The starting design is a 118-residue nanobody modelled against a Trm112p-like protein from Nitrososphaerota.

Target: MNKTMIDILACPIDKNHPLELFEIKEKENVVSEGALFCPKCSRFYPIIEEIPIMLPDELRDKKQEIQFLENFKDKLPEKIITKANPWHL

Starting design: EVQLVESGGGLVQPGRSLTLSCAASGFTSSMATHGWYRQAPGKQRELVAAIIEGYTMYADSVKGRFTISRDNAKNSIYLQMNSLRPEDTALYYCAAYGSPDKTLRKYWGQGTQVTVSS

The two are predicted to dock like this:
């Protein structure tokens, strides 16, 4: 994800803007792995292969997202790992 | 079965334009996230452009030159490439993320070669 996208992206659920960006892996101005967080509804959205996966809850993959949280529990804040919507560890 | 078919690649001179097309079939409910990636010889695959929830995203190296667009009626994604440079030479892949059954899957096309050379 190009970091300038933070200036335009809004939460797909509640349209809150701006979202919070948490970087796990980056090169220059591009986040290849990370998370977006909506402080209004506490939803997180994983960034995978430079693309934020911003799907509504009914289309999200719980199993894959739980695995994402497990993989990066030491890299992301508690508000994502143990308290985020729609699920957490 | 989901299939992605790219077309429109070729050999072009620097400064010229080219339009890539990606036709998606078998994909009905999860076309919200779609992207174009490219891979040059000896380099890692990189994102060029994406459509995410109606927002467009571009790599810095192509911003202002490339335009991604979507035709929902034809289930097609396009990449308009203007002011092409030799460094744009790569194999271009269409990709899509979808969750037709609440399982996130990544779909790739076969790729189309773009060569920019004088």
């Amino acid at each position: 994800m190009n970091k300038t996208m933070i200036d335009i992206l809004a939460c797909p659920i509640d349209k809150n803007h701006p979202l919070e960006l948490f970087e796990i892996k980056e090169k220059e101005n591009v986040v290849s792995e990370g998370a977006l967080f909506c402080p209004k509804c506490s939803r997180f959205y994983p960034i995978i292969e430079e693309i934020p996966i911003m799907l509504p809850d009914e289309l999200r993959d719980k199993k894959q997202e739980i695995q994402f949280l497990e993989n990066f529990k030491d890299k992301l804040p508690e508000k994502i790992i143990t308290k985020a919507n729609p699920w957490h560890l | 079965e989901v299939q992605l078919v790219e077309s429109g690649g070729g050999l072009v001179q620097p400064g010229r334009s080219l339009t890539l097309s990606c036709a998606a079939s078998g994909f009905t409910s999860s076309m919200a996230t779609h992207g174009w990636y490219r891979q040059a010889p000896g380099k890692q695959r990189e994102l060029v452009a994406a459509i995410i929830e109606g927002y467009t995203m571009y790599a810095d190296s192509v911003k202002g030159r490339f335009t991604i667009s979507r035709d929902n009626a034809k289930n097609s994604i396009y990449l308009q490439m203007n002011s092409l440079r030799p460094e744009d030479t790569a194999l271009y892949y269409c990709a899509a993320y979808g969750s037709p059954d609440k399982t996130l899957r990544k779909y790739w096309g076969q790729g189309t070669q773009v060569t920019v050379s004088s």

Every structure and outcome here is a computed prediction, untested by experiment. Numbering is sequential along each chain, not by an antibody scheme.

The binder sits mostly on target loops. Its Thr33, Tyr37, Leu47 and Ile52 gather around target Ile51, while Tyr55 and Met57 of CDR2 cover the target's N-terminal stretch. CDR3 reaches target Glu49, Ile53, Leu59, Asp61 and Gln64. Each step makes a substitution in the best design so far, and only improvements are carried forward.

Q: Evaluate I52V: is the predicted binder better, worse, or equivalent?

A: Far worse. Binder Ile52 rests against target Ile51, Pro52 and Met54. With valine, the binder has no reliable placement, perhaps because the shorter side chain underfills this hydrophobic patch.

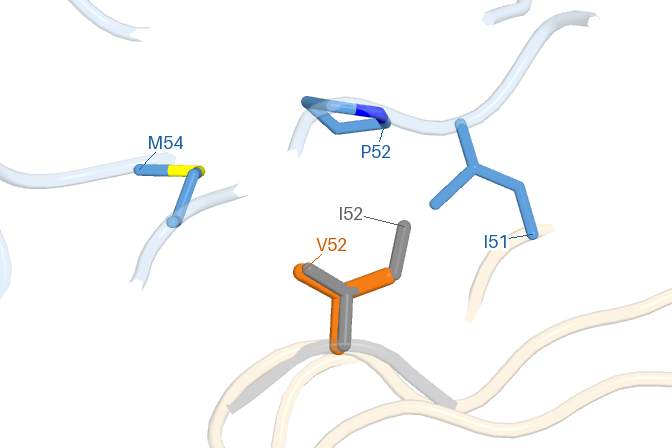
I52V, with the old side chain gray, the new one orange, and target Ile51, Pro52 and Met54 blue. The close-ups each come from a single predicted structure, whose polar contacts are dashed; some don't hold up in repeat predictions, and the text doesn't count them.

Q: Classify the effect of I52Y on predicted affinity: enhancing, neutral, or detrimental?

A: Strongly detrimental. Tyrosine brings a large, polar-tipped ring to the same patch, and no convincing complex emerges. Taken with valine, this suggests that isoleucine's particular shape matters.

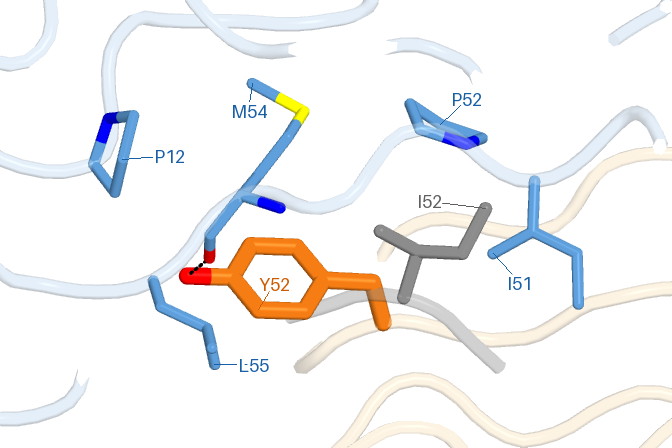
I52Y beside target Ile51, Pro52 and Met54.

Q: Does A50R weaken the modelled interaction with the target?

A: Yes, greatly. Ala50 in CDR2 only grazes target Ile51. Arginine leaves the binding mode unresolved, plausibly because a long, charged side chain fits poorly beside that nonpolar residue.

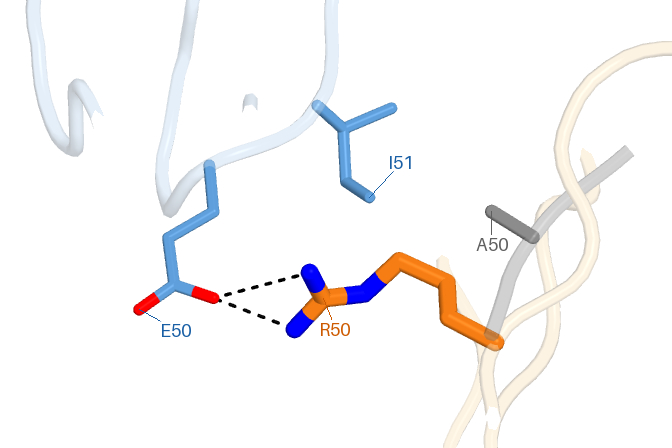
A50R beside target Glu50 and Ile51.

Q: Is M57L expected to give a better, worse, or equivalent binder?

A: A far worse one. Binder Met57 lies against target Met1 and Met5, whereas the leucine variant cannot be placed with confidence. Leucine is also hydrophobic, so methionine's reach and flexibility may be what counts.

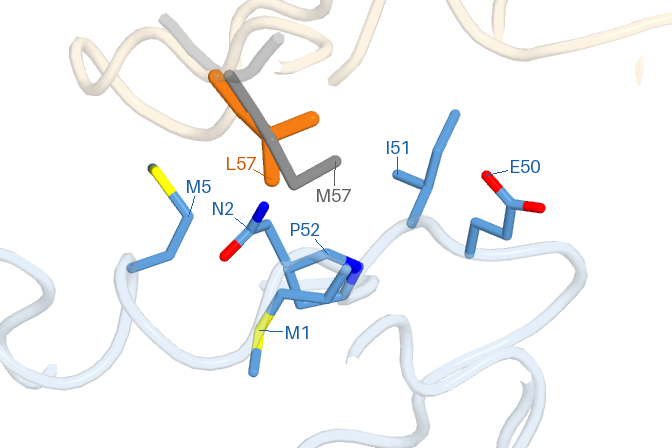
M57L near target Met1, Asn2 and Met5.

Q: Is S99T enhancing, neutral, or detrimental for computed affinity?

A: Detrimental. Ser99 in CDR3 touches target Leu59 and hydrogen-bonds to its backbone. Threonine retains a hydroxyl, yet the pose becomes uncertain; its extra methyl may hinder that close approach.

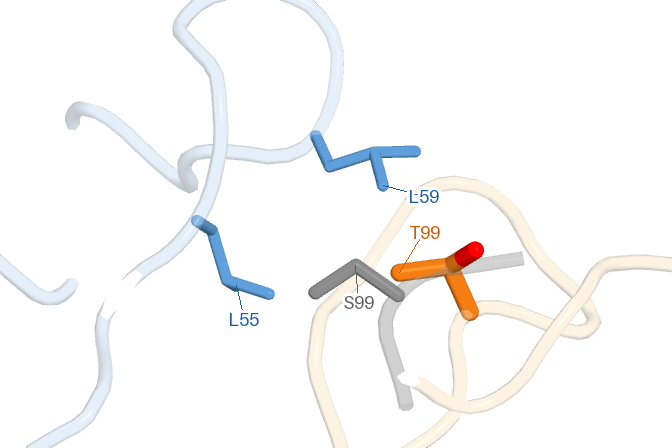
S99T beside target Leu55 and Leu59.

Q: Is E53Q predicted to weaken the interaction?

A: Yes, it weakens it. Glu53 in CDR2 brushes target Pro12 and Met54. Glutamine yields no dependable pose. It removes the charge but remains polar, which probably offers these nonpolar neighbours little.

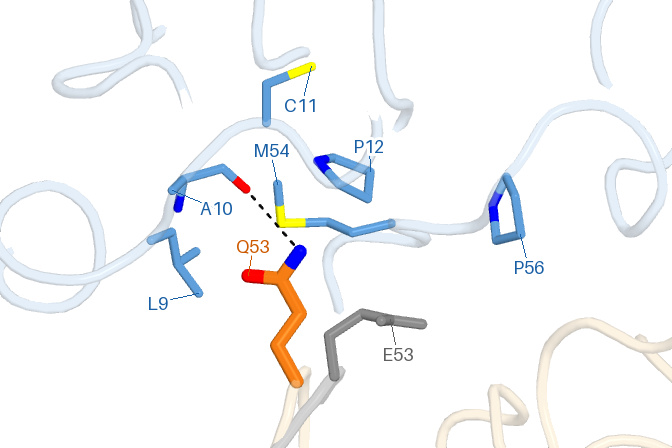
E53Q near target Pro12, Met54 and Pro56.

Q: Evaluate T103I: better, worse, or equivalent predicted binding?

A: Worse. Thr103 in CDR3 makes only glancing contact with target Asp61, and with isoleucine the complex is poorly defined. So faint a contact does not explain the loss.

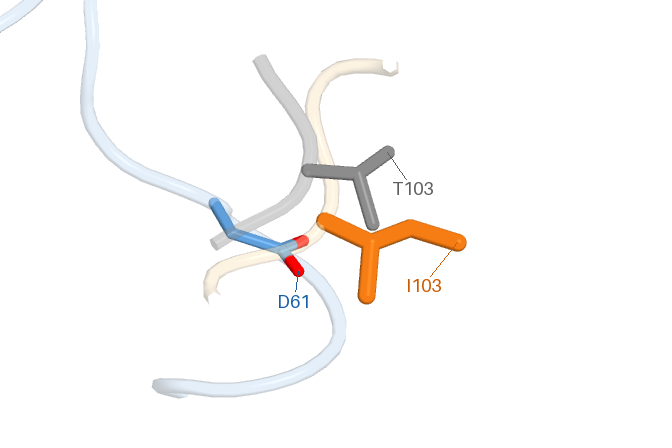
T103I beside target Asp61.

Q: Classify T56V by modelled affinity: enhancing, neutral, or detrimental?

A: Detrimental. Thr56 in CDR2 scarcely reaches target Met5 and Ile8. Valine swaps its hydroxyl for a methyl, and the binder's position becomes doubtful, for reasons the contacts do not reveal.

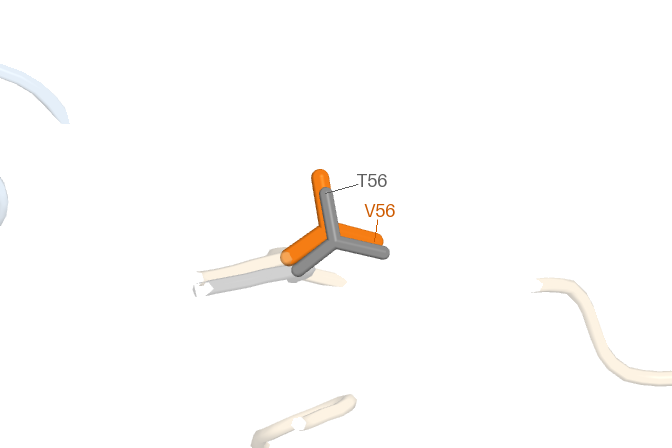
T56V, with no target residue close enough to draw.

Q: Does Y55A weaken the computed interaction?

A: Yes, severely. Binder Tyr55 leans on target Ile8 and Leu9. Alanine gives no trustworthy arrangement, presumably because removing the ring uncovers those hydrophobic side chains.

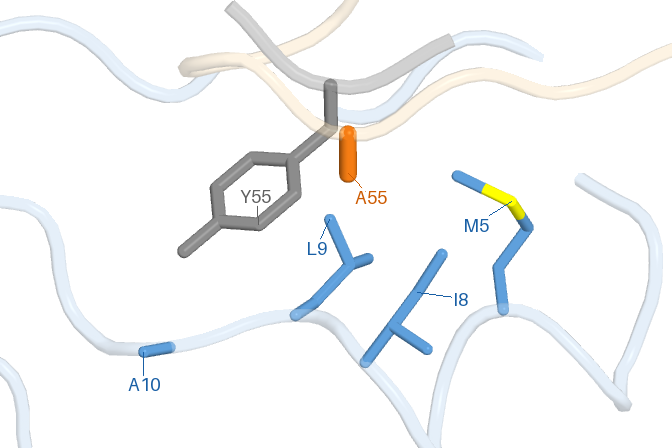
Y55A beside target Ile8 and Leu9.

Q: Does S99D make the predicted binder better, worse, or equivalent?

A: Worse. Aspartate cannot donate a side-chain hydrogen bond as binder Ser99 might to the backbone of target Leu59, and no clear pose results. With threonine also losing, the site seems to prefer a minimal, neutral polar group. The starting design remains the best so far.

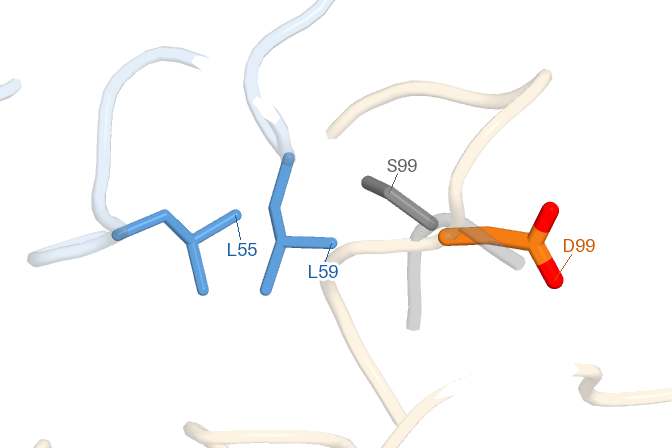
S99D beside target Leu55 and Leu59.

Q: Classify the effect of Y97F on predicted affinity: enhancing, neutral, or detrimental?

A: Enhancing, and it is kept. Tyr97 in CDR3 contacts target Ile53; phenylalanine contacts both Ile53 and Ile51. Shedding the hydroxyl probably lets the ring settle against these nonpolar residues. Elsewhere, binder Tyr55 gains a hydrogen bond to the backbone of target Ala10, while binder Leu104 loses its packing against target Asp61.

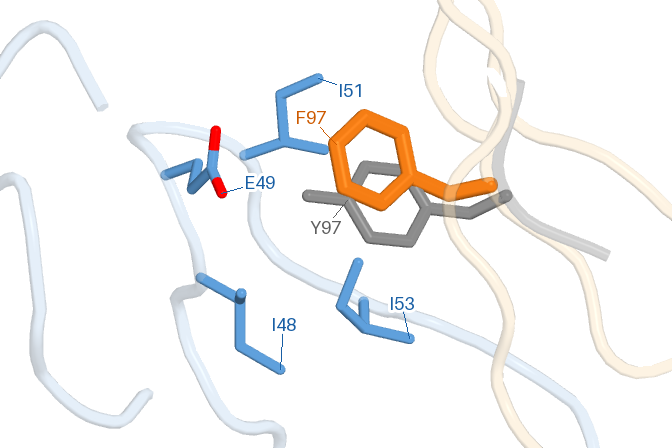
Y97F near target Glu49, Ile51 and Ile53.

Q: Is Y55W expected to weaken the interaction?

A: Yes, greatly. Binder Tyr55 now combines packing against target Ile8 and Leu9 with the bond to Ala10. The tryptophan variant finds no settled position. Since alanine also fares badly, tyrosine's fit appears more important than bulk.

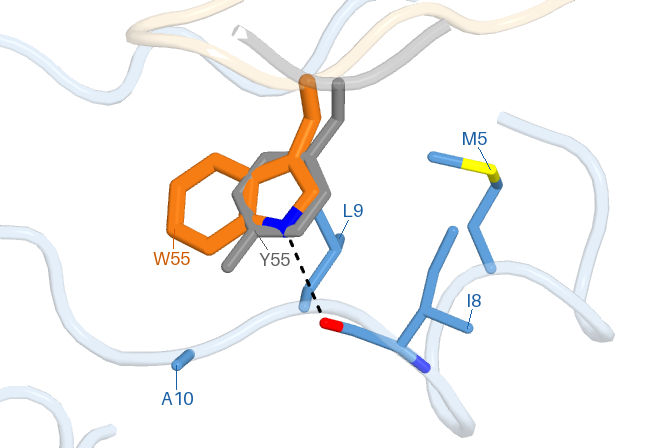
Y55W beside target Ile8, Leu9 and Ala10.

Q: Evaluate E53M: is modelled binding better, worse, or equivalent?

A: Better, so it joins Y97F. In the best design so far, binder Glu53 rests on target Met54; methionine engages target Pro12 as well. Unlike glutamate or glutamine, it offers a nonpolar tip, which likely suits this surface. The gain comes despite losing the hydrogen bond between binder Tyr55 and target Ala10.

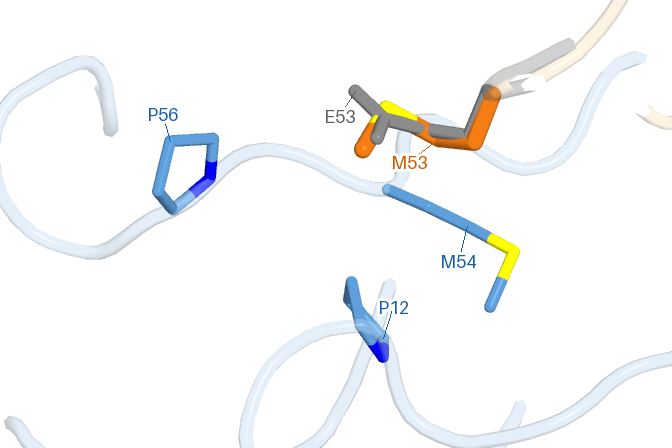
E53M beside target Pro12, Met54 and Pro56.

Q: Is G98A enhancing, neutral, or detrimental for expected affinity?

A: Enhancing, and it is carried forward. Neither glycine nor alanine at this CDR3 position makes lasting contact with the target. However, binder Asp60 gains a hydrogen bond to target Asn29, and binder Leu104 again packs against target Asp61. The benefit may be indirect, with alanine steadying the loop by limiting backbone freedom.

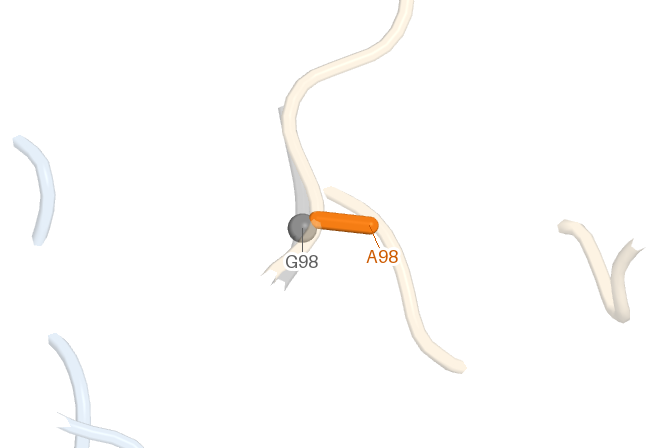
G98A, with no target residue near enough to show.

Q: Does I52E weaken the predicted interaction?

A: Yes, sharply. Binder Ile52 now sits against target Ile51 and Pro52, and glutamate leaves no credible pose. Like valine and tyrosine, it probably spoils a close fit, with the added cost of burying a charge.

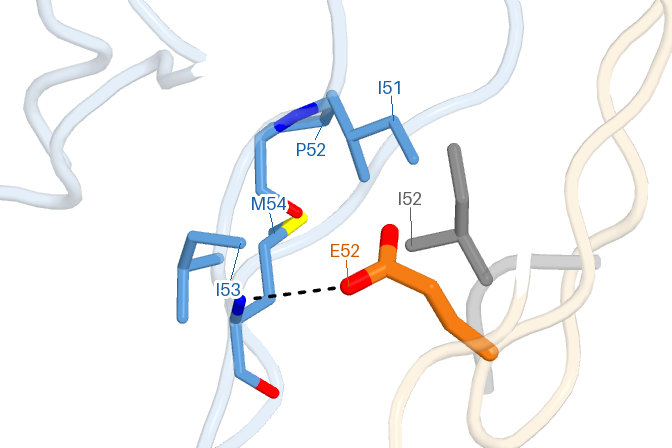
I52E near target Ile51, Pro52 and Met54.

Q: Evaluate T33L: better, worse, or equivalent computed binding?

A: Far worse. Thr33 in CDR1 touches target Ile51. With leucine, the binder's placement is unreliable, possibly because a larger side chain crowds the binder residues clustered there.

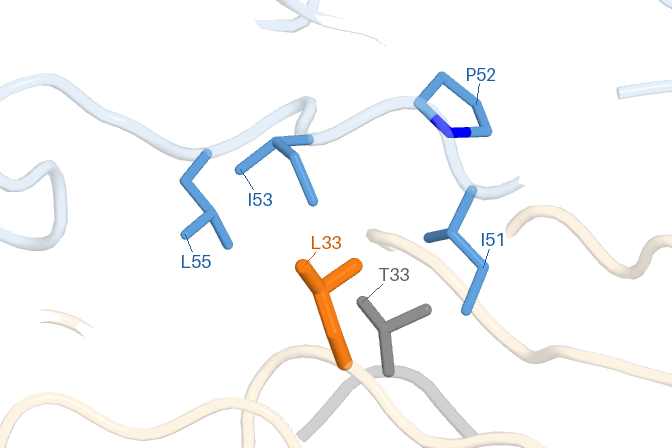
T33L near target Ile51, Ile53 and Leu55.

Q: Classify T33Y by predicted affinity: enhancing, neutral, or detrimental?

A: Strongly detrimental. Tyrosine keeps threonine's contact with target Ile51, adds Ile53, Met54 and Leu55, and hydrogen-bonds to the backbones of Met54 and Leu55. Binder Lys106 also gains packing and a salt bridge with target Glu49, and the backbone of binder Leu104 bonds to target Gln64. Yet binder Tyr37 and Ala50 lose their packing against target Ile51, as does binder Lys102 against target Glu58. As with leucine, extra bulk may disturb the cluster around Ile51. New contacts alone do not make a better design.

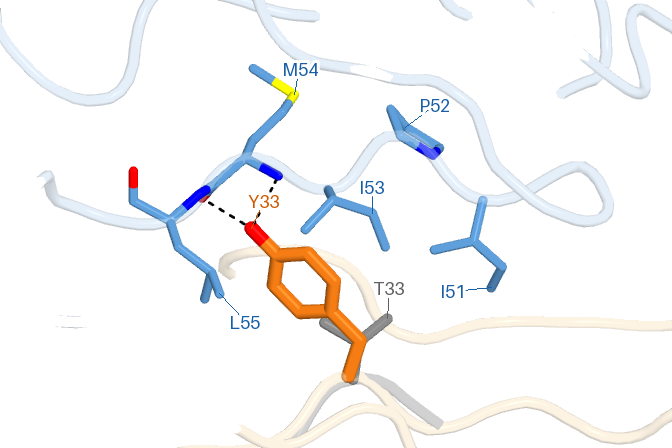
T33Y beside target Ile51, Ile53, Met54 and Leu55.

The best design overall is Y97F/E53M/G98A, predicted to be far better than the start, with a confidently modelled interface.

Final design: EVQLVESGGGLVQPGRSLTLSCAASGFTSSMATHGWYRQAPGKQRELVAAIIMGYTMYADSVKGRFTISRDNAKNSIYLQMNSLRPEDTALYYCAAFASPDKTLRKYWGQGTQVTVSS

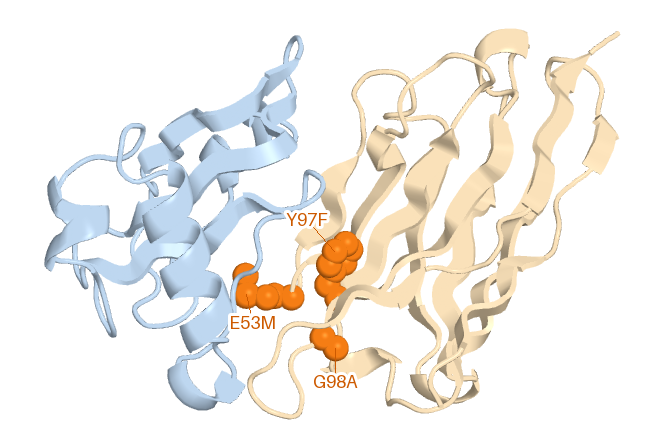
The final complex, with the target pale blue, the binder pale orange and the Y97F/E53M/G98A side chains as orange spheres.

The predictions favor a closely fitted, largely hydrophobic surface around target Ile51, supplied by binder Thr33, Tyr37, Leu47, Ala50, Ile52 and Phe97. Binder positions 33 and 50 do best small, 52 as isoleucine, and 97 as a ring without the hydroxyl. In CDR2, the preferences are methionine at 53 for target Pro12 and Met54, tyrosine at 55 for target Ile8 and Leu9, and methionine at 57 for target Met1 and Met5.

Polar contacts surround this centre: binder Tyr37 and Arg45 hold target Glu49, binder Asp60 bonds to target Asn2 and Asn29, and binder Ser99 bonds to the backbone of target Leu59. The models also favor alanine at binder position 98 and retaining threonine at 56 and 103, despite little direct contact. They argue against added bulk or charge beside target Ile51, resizing binder Tyr55, and assuming that conservative substitutions such as I52V, M57L or S99T are harmless.